# Fitting a nanobody to the strands of a subtilisin inhibitor domain

A phenylalanine stood out on one strand of the target, a subtilisin inhibitor domain-containing protein from Micromonosporaceae. Its ring belonged to a site made mostly of strands, with a tryptophan and a proline supplied by a neighbouring loop.

Target sequence: MRARRVLGALALAGALSLAGAQGAAAGADGVTEFEIYTVNGVKTLTCAPDGGTHPHAKAACAEIDAARGNIAAVPRLPGYGCLDEWDPVLIGVTGTWRGQEVLFSSFESNKGCAAIRHGHIFWY

Starting nanobody (VHH): EVQLVESGGGLVQTGGSLRLSCTASGSIISDYDMGWYRQVPGTQYELVAGITKGGDLVYEDSVKGRFTISRDNAKNTLYLQMNSLKPEDTGMYYCAGIFGPGFGFSWGQGTQVTVSS

The two are predicted to dock like this:
């Protein structure tokens, strides 16, 4: 079967009280796990604890947490530029952040720009 | 499970036209960014055309002005109108998207496009 379900059981989405909006509260009750897609394939990412097949799990988890699970809001890697070439690619993230569904996708101008546009998330 | 079924490929002469269709089940394609990909055997898949859930269009330079991506939400179907076809457009064409949690990145079975000189 072509469906690839590697997901564990979803934890209850606690309304981690708005106190969790002030940073990485230890009471994040829901599961944080993702599949991250680039032209180079798929990587898995887990957070709290940080892991998966993603080569930069610690940095990616910190960046996602700082953006409160909003992948689009994760800033571009500072100090990196991308080439002005048009060779578009589709990137994306599916999964959960603290039990809440996450779906992000974006067409990027090329794979180099894709790699740096959202912190370390697509840096592989 | 999301299923994507491509159709409409075939053999056509240079300068001809084909319209590819991708019918989806198990998900509503208008909720997702979708694209058409092609592969010439022995090469990597390349994005040919894309459409965002908001309706913005993306094209590879080599097809811009010749190909048009569109969708029919009532039919849950993605289209690729391919005009002024060239031999270098020959390849297997797939529709694809990144669907919600539990579905991930999904591809259809592909439809062959062959452009003769």

All structures and binding outcomes here were computed predictions, and none was measured in an experiment. Residues are numbered sequentially along each chain, not by an antibody scheme.

In the starting model, that phenylalanine, target F107, was contacted by binder D33, L47, T52 and V58. Binder L47 also met target P88 and V89, binder V58 met target W86 and P88, and binder Y59 made a backbone hydrogen bond with W86. Along the strands, binder Y32 rested on target L103, while CDR3 reached target Y37, L90, G95 and E101. Each step was compared with the parent sequence, meaning the best design up to that point.

## CDR3 near target G95 and L103

The first step paired I51L in CDR2 with P101I in CDR3, and the resulting nanobody was predicted to bind more tightly than the parent sequence. Binder position 51 only grazed target F107 with either side chain. Binder I101 lay against target G95 and E101, as the proline had, although the pose shifted. Isoleucine offers a branched hydrophobic surface and frees the backbone from proline's ring, which may have helped the loop settle, but this step could not divide the credit. Both substitutions were carried forward.

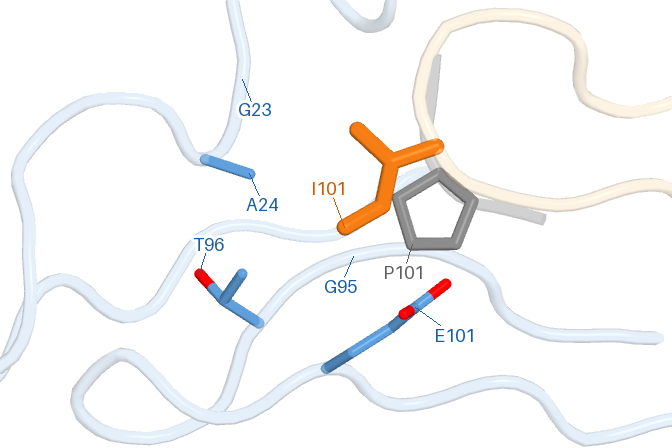
P101I near target G95, T96 and E101, with the old binder laid onto the new pose, the old side chain in gray, the new one in orange and target residues in blue. These views use one predicted model apiece and draw its polar contacts as dashes; some don't hold up in repeat predictions, and the text doesn't count them.

Once F99I was introduced into CDR3, the modelled interaction weakened greatly. Binder F99 had only brushed target T94 and L103, and I99 kept no steady contact. The nanobody moved, and its I101 lost contact with target G95. So large a loss from so light a contact suggested that the ring supported the shape of the loop.

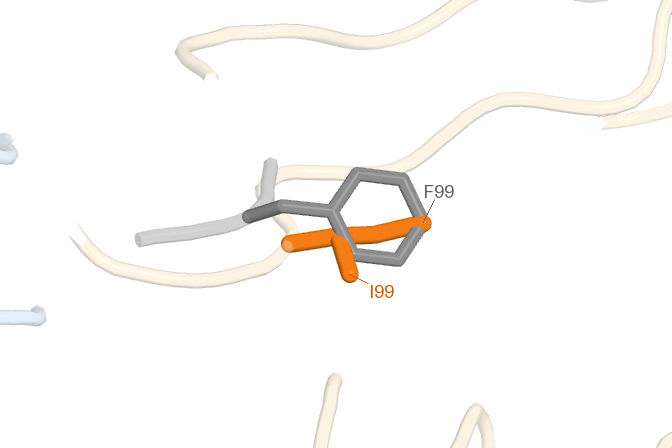
F99I in the binder, with no target residue close enough to be drawn.

## The strand bearing target S105 and F107

The next step combined G50Q in CDR2 with S106L in CDR3. Relative to the parent sequence, predicted affinity was sharply lowered. Binder G50 had made glancing contact with target F107, while binder S106 had no stable partner on the target. The variant could not be placed with confidence. A glutamine may have been too large for the space at position 50, but either substitution could have been responsible, and neither was kept.

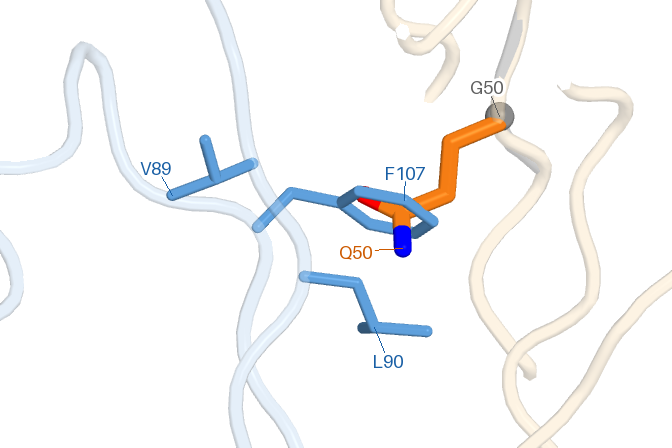
G50Q near target V89, L90 and F107, with the variant laid onto the earlier design's pose.

Following D33M in CDR1, the nanobody was expected to bind far less tightly. Binder D33 had hydrogen-bonded to target S105 and packed against both S105 and F107, whereas the methionine variant gave no reliable complex. Methionine is longer and cannot match a carboxylate as a hydrogen-bond acceptor, so a polar anchor had probably been lost.

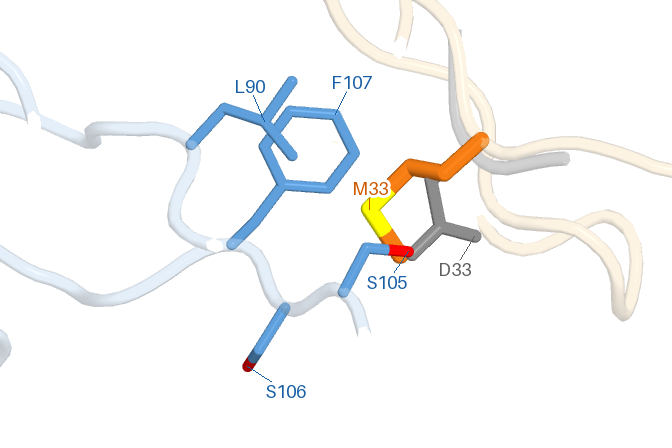
D33M beside target L90, S105, S106 and F107.

## CDR3 across the target's strands

The substitution evaluated next was S106G, and it yielded a looser predicted binder than the parent sequence. Neither serine nor glycine at this binder position touched the target steadily, so the contacts did not explain the result. The pose shifted, perhaps because glycine made the end of CDR3 more flexible.

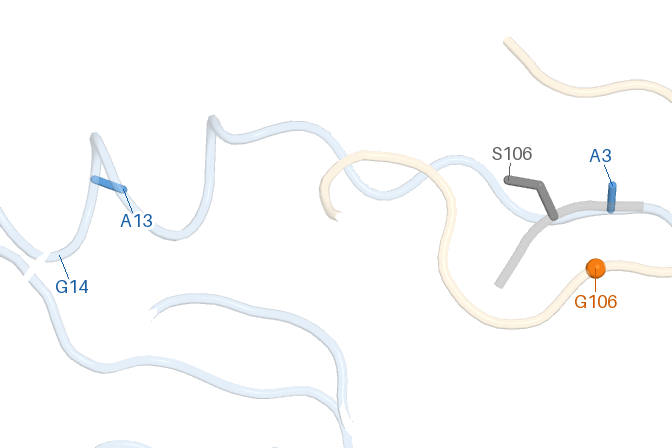
S106G with target A3, A13 and G14.

With I98V in place, the computed interaction weakened. In the parent sequence, binder I98 sat against target Y37, L90 and I91. Valine, shorter by one carbon, kept L90 and met target S105 but lost Y37 and I91. Binder F105 gained contact with target L90 in the altered pose, without making up the difference. The longer isoleucine appeared to fill this hydrophobic patch better.

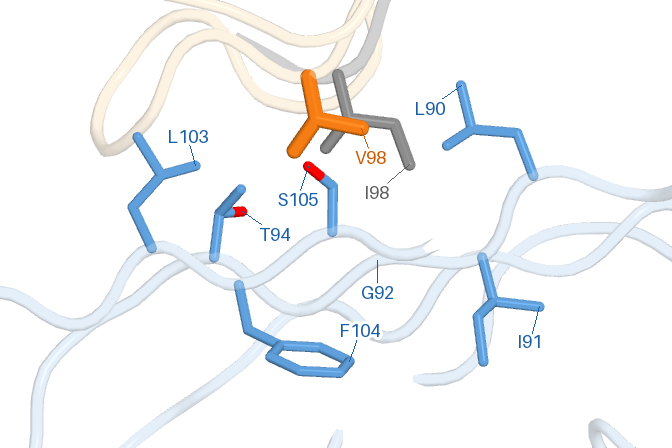
I98V among target L90, I91, G92 and S105.

Then came G104R, which lowered predicted affinity relative to the parent sequence. Binder G104 had skimmed target Y37, while the arginine found no lasting contact in the shifted complex. Glycine can adopt backbone angles that other residues resist, and the loop may have relied on that freedom.

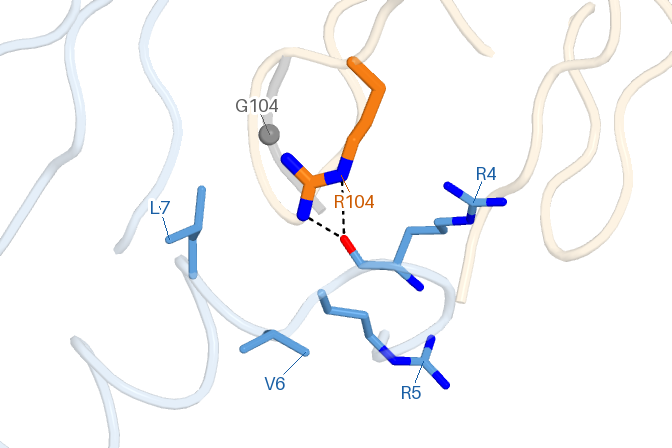
G104R with target R4, R5, V6 and L7, the old binder laid onto the new pose.

Following F99Q, the nanobody was predicted to hold the target much less tightly. The faint contacts of binder F99 with target T94 and L103 gave way to an uncertain placement. Neither a hydrophobic isoleucine nor a polar glutamine had been able to stand in, which pointed to the size or flat shape of the aromatic ring.

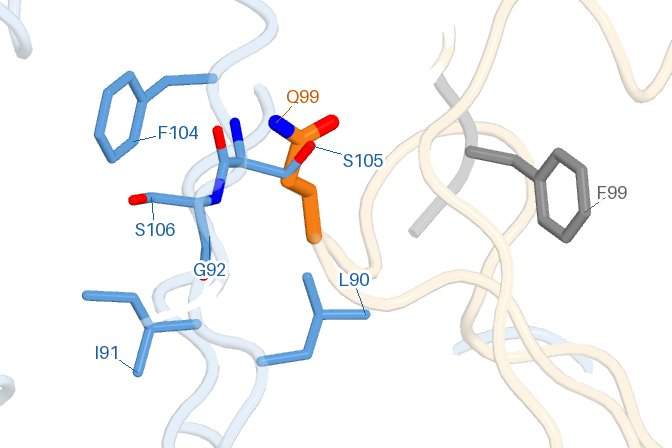
F99Q near target L90, I91, G92 and S105, with the variant laid onto the earlier design's pose.

G104Q was evaluated next, and the result was a far looser binder in the prediction. Where binder G104 had lightly touched target Y37, the variant offered no dependable structure to inspect. Because neutral glutamine and charged arginine both lost ground, the likelier cause was added bulk or a restricted backbone.

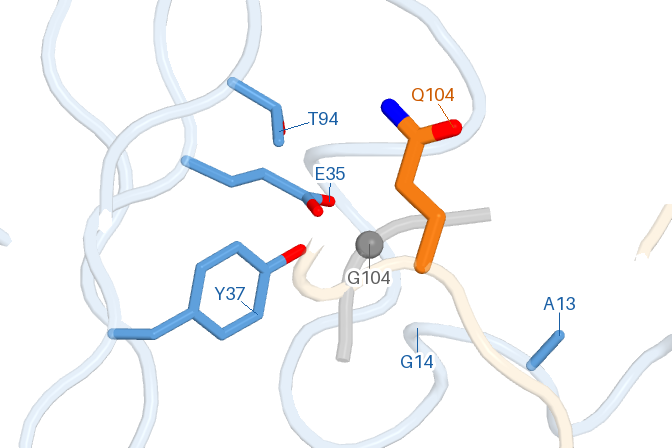
G104Q near target E35, Y37 and T94, with the variant laid onto the earlier design's pose.

Once I101P restored the original proline, the predicted interaction weakened. Both binder residues rested on target G95 and E101, though in different poses. This reversal left binder L51 in place and so isolated position 101: isoleucine was favored in its own right, possibly for its shape or backbone freedom. The contribution of I51L remained unknown.

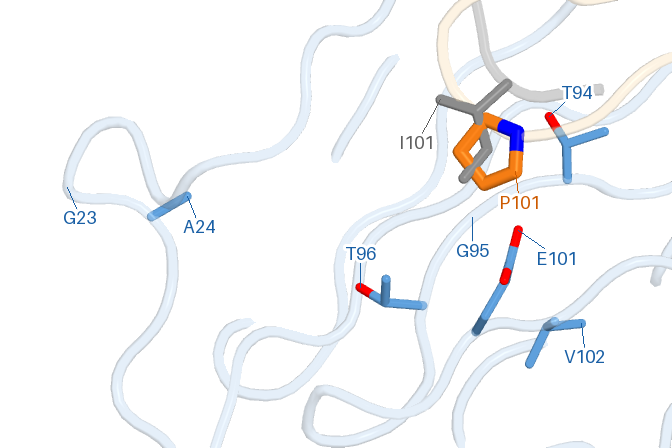
I101P beside target T94, G95, T96 and E101.

## CDR1 and CDR3 along target L103 to F107

The next step introduced D33F. Against the parent sequence, computed affinity fell steeply. Binder D33 had supplied a hydrogen bond to target S105 along with packing on S105 and F107, and no trustworthy pose emerged for its replacement. An aromatic ring might seem a natural partner for target F107, but this result and D33M both suggested that the position suited a short polar side chain.

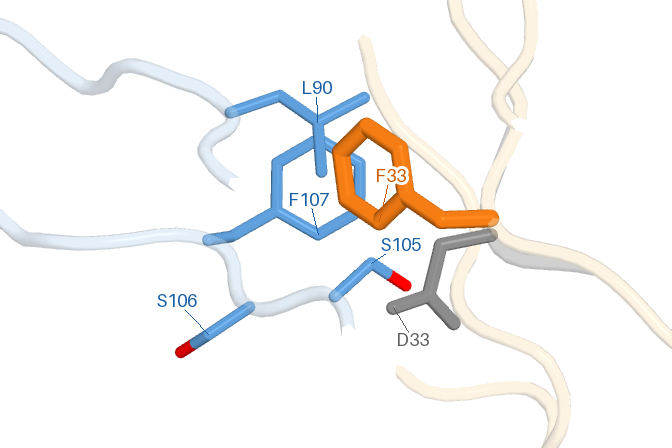
D33F near target L90, S105, S106 and F107, with the variant laid onto the earlier design's pose.

After G100W in CDR3, the nanobody was expected to bind much more loosely. Binder G100 had been in marginal contact with target T94 and L103, and the tryptophan variant had no well-defined position on the target. The large indole may have crowded the strands or distorted the loop, since light contact need not mean spare room.

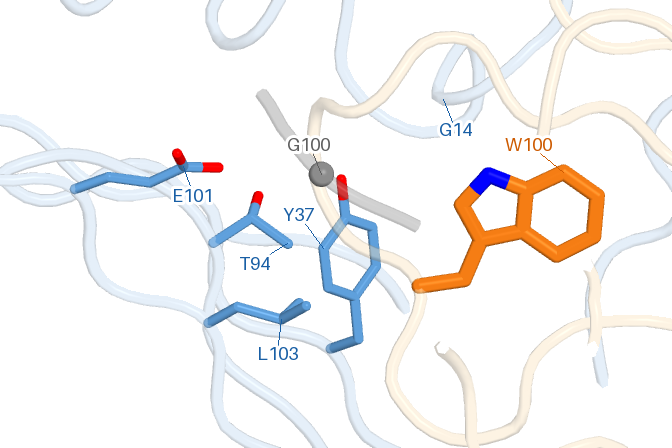
G100W near target Y37, T94, E101 and L103, with the variant laid onto the earlier design's pose.

## CDR3 between target E101 and Y37

The substitution tested next was F103N, and it produced a tighter predicted binder than the parent sequence. Neither residue at binder position 103 contacted the target steadily, so direct contacts offered no explanation. The pose shifted, and a small polar asparagine may have suited the turn or its solvent exposure better than a hydrophobic ring. F103N joined I51L and P101I in the parent sequence.

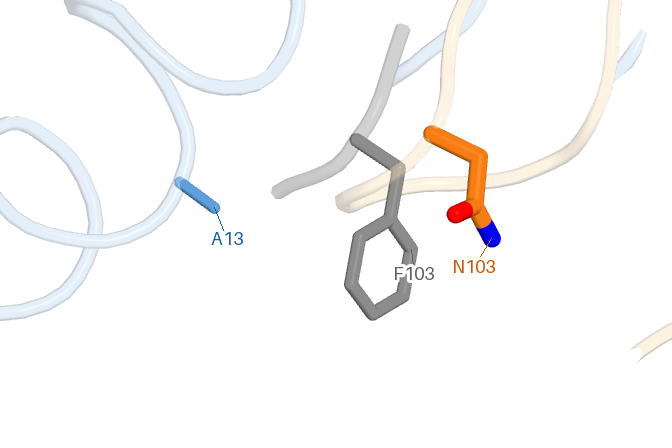
F103N with target A13.

When F105Y was introduced, the modelled interaction weakened. Both rings at binder position 105 leaned on target Y37, although the pose changed. Tyrosine adds only a hydroxyl, which gained no hydrogen bond to the target and may have been awkward to accommodate.

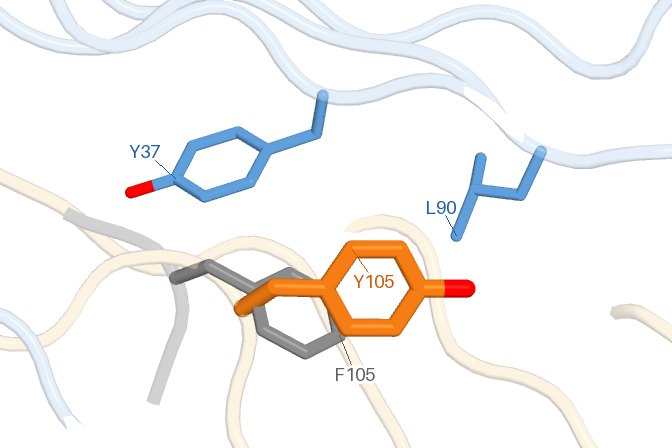
F105Y beside target Y37 and L90.

Next came I101M, and predicted affinity dropped below that of the parent sequence. Binder M101 still touched target E101 and gained a backbone hydrogen bond with it, but lost the packing that isoleucine had made on target G95. Taken with the proline reversal, this suggested that isoleucine's branched shape fitted better than either a flexible chain or a closed ring.

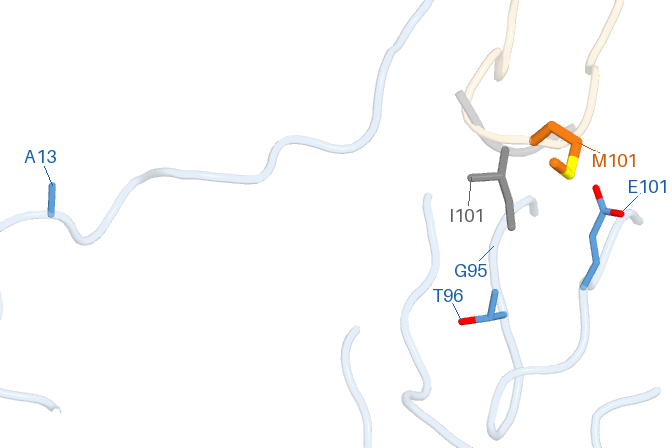
I101M beside target G95, T96 and E101.

Following F105V, the nanobody was predicted to bind far less tightly. Binder F105 had lain against target Y37, while the valine variant could not be positioned reliably. Valine probably lacked the reach and flat surface needed to meet that ring, consistent with the milder loss seen when tyrosine preserved an aromatic side chain.

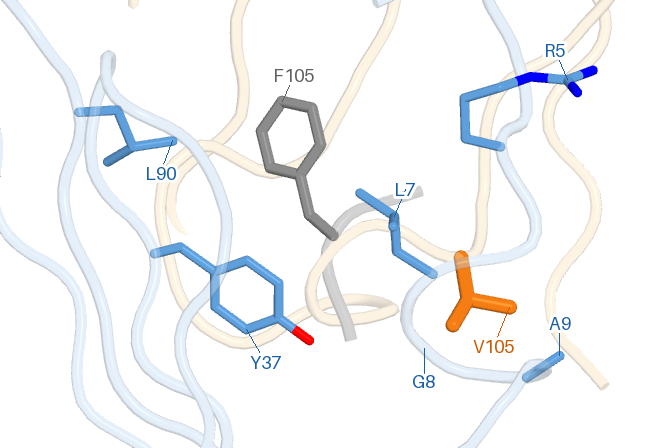
F105V near target Y37 and L90, with the variant laid onto the earlier design's pose.

## CDR1 and CDR2 beside target F107

M34K in CDR1 was then evaluated, and the resulting nanobody was predicted to bind about as tightly as the parent sequence. Both side chains only grazed target F107. As the pose shifted, binder F105 gained contact with target L90 and binder I101 lost contact with target G95, changes that may have offset each other. The methionine was retained.

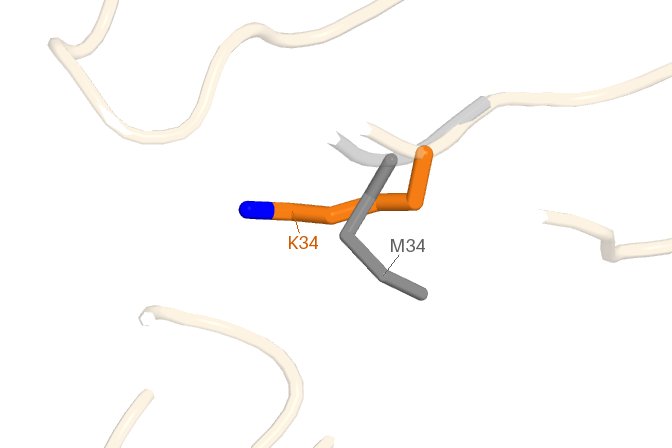
M34K in the binder, with no target residue near enough to be drawn.

Once G50I was introduced into CDR2, the computed interaction weakened severely. Binder G50 had just reached target F107, and the isoleucine variant gave no convincing pose. This substitution isolated position 50 and suggested that there was little room for a side chain. Crowding could also account for the earlier loss with G50Q, although S106L was never tested alone.

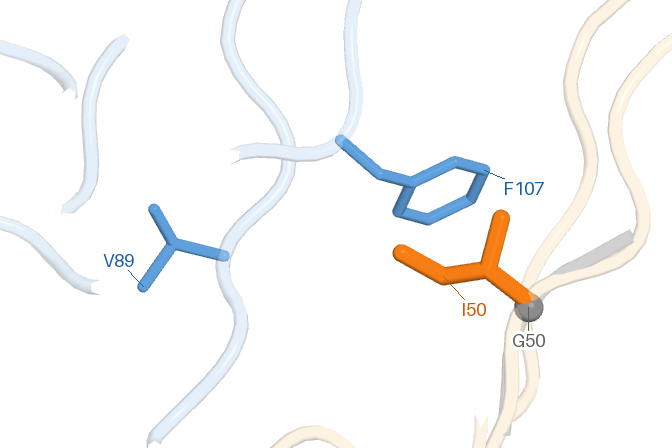
G50I near target V89 and F107, with the variant laid onto the earlier design's pose.

## The whole interface

The best design carried I51L, P101I and F103N. It was predicted to bind more tightly than the starting nanobody, and its interface was modelled with confidence.

Final sequence: EVQLVESGGGLVQTGGSLRLSCTASGSIISDYDMGWYRQVPGTQYELVAGLTKGGDLVYEDSVKGRFTISRDNAKNTLYLQMNSLKPEDTGMYYCAGIFGIGNGFSWGQGTQVTVSS

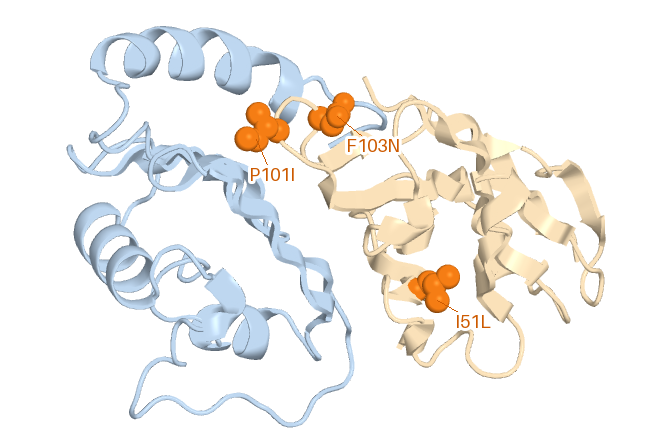
The whole final complex, with the target in pale blue, the binder in pale orange and the side chains that differ from the start as orange spheres.

The predictions favored a binder that combined a short polar anchor with closely fitted hydrophobic side chains. That meant binder D33 hydrogen-bonding to target S105, binder I98 spanning target Y37, L90 and I91, binder I101 covering target G95 and E101, and binder F105 setting a plain aromatic ring against target Y37. Binder Y32, L47, T52, V58 and Y59 completed the interface, but their alternatives went untested.

Away from the main contacts, the predictions favored an aromatic ring at binder position 99, asparagine over phenylalanine at 103, serine over glycine at 106, and glycine at 50, 100 and 104. They disfavored large hydrophobic residues at 33, smaller side chains at 98 and 105, and added bulk at those three glycines, however lightly the glycines touched the target.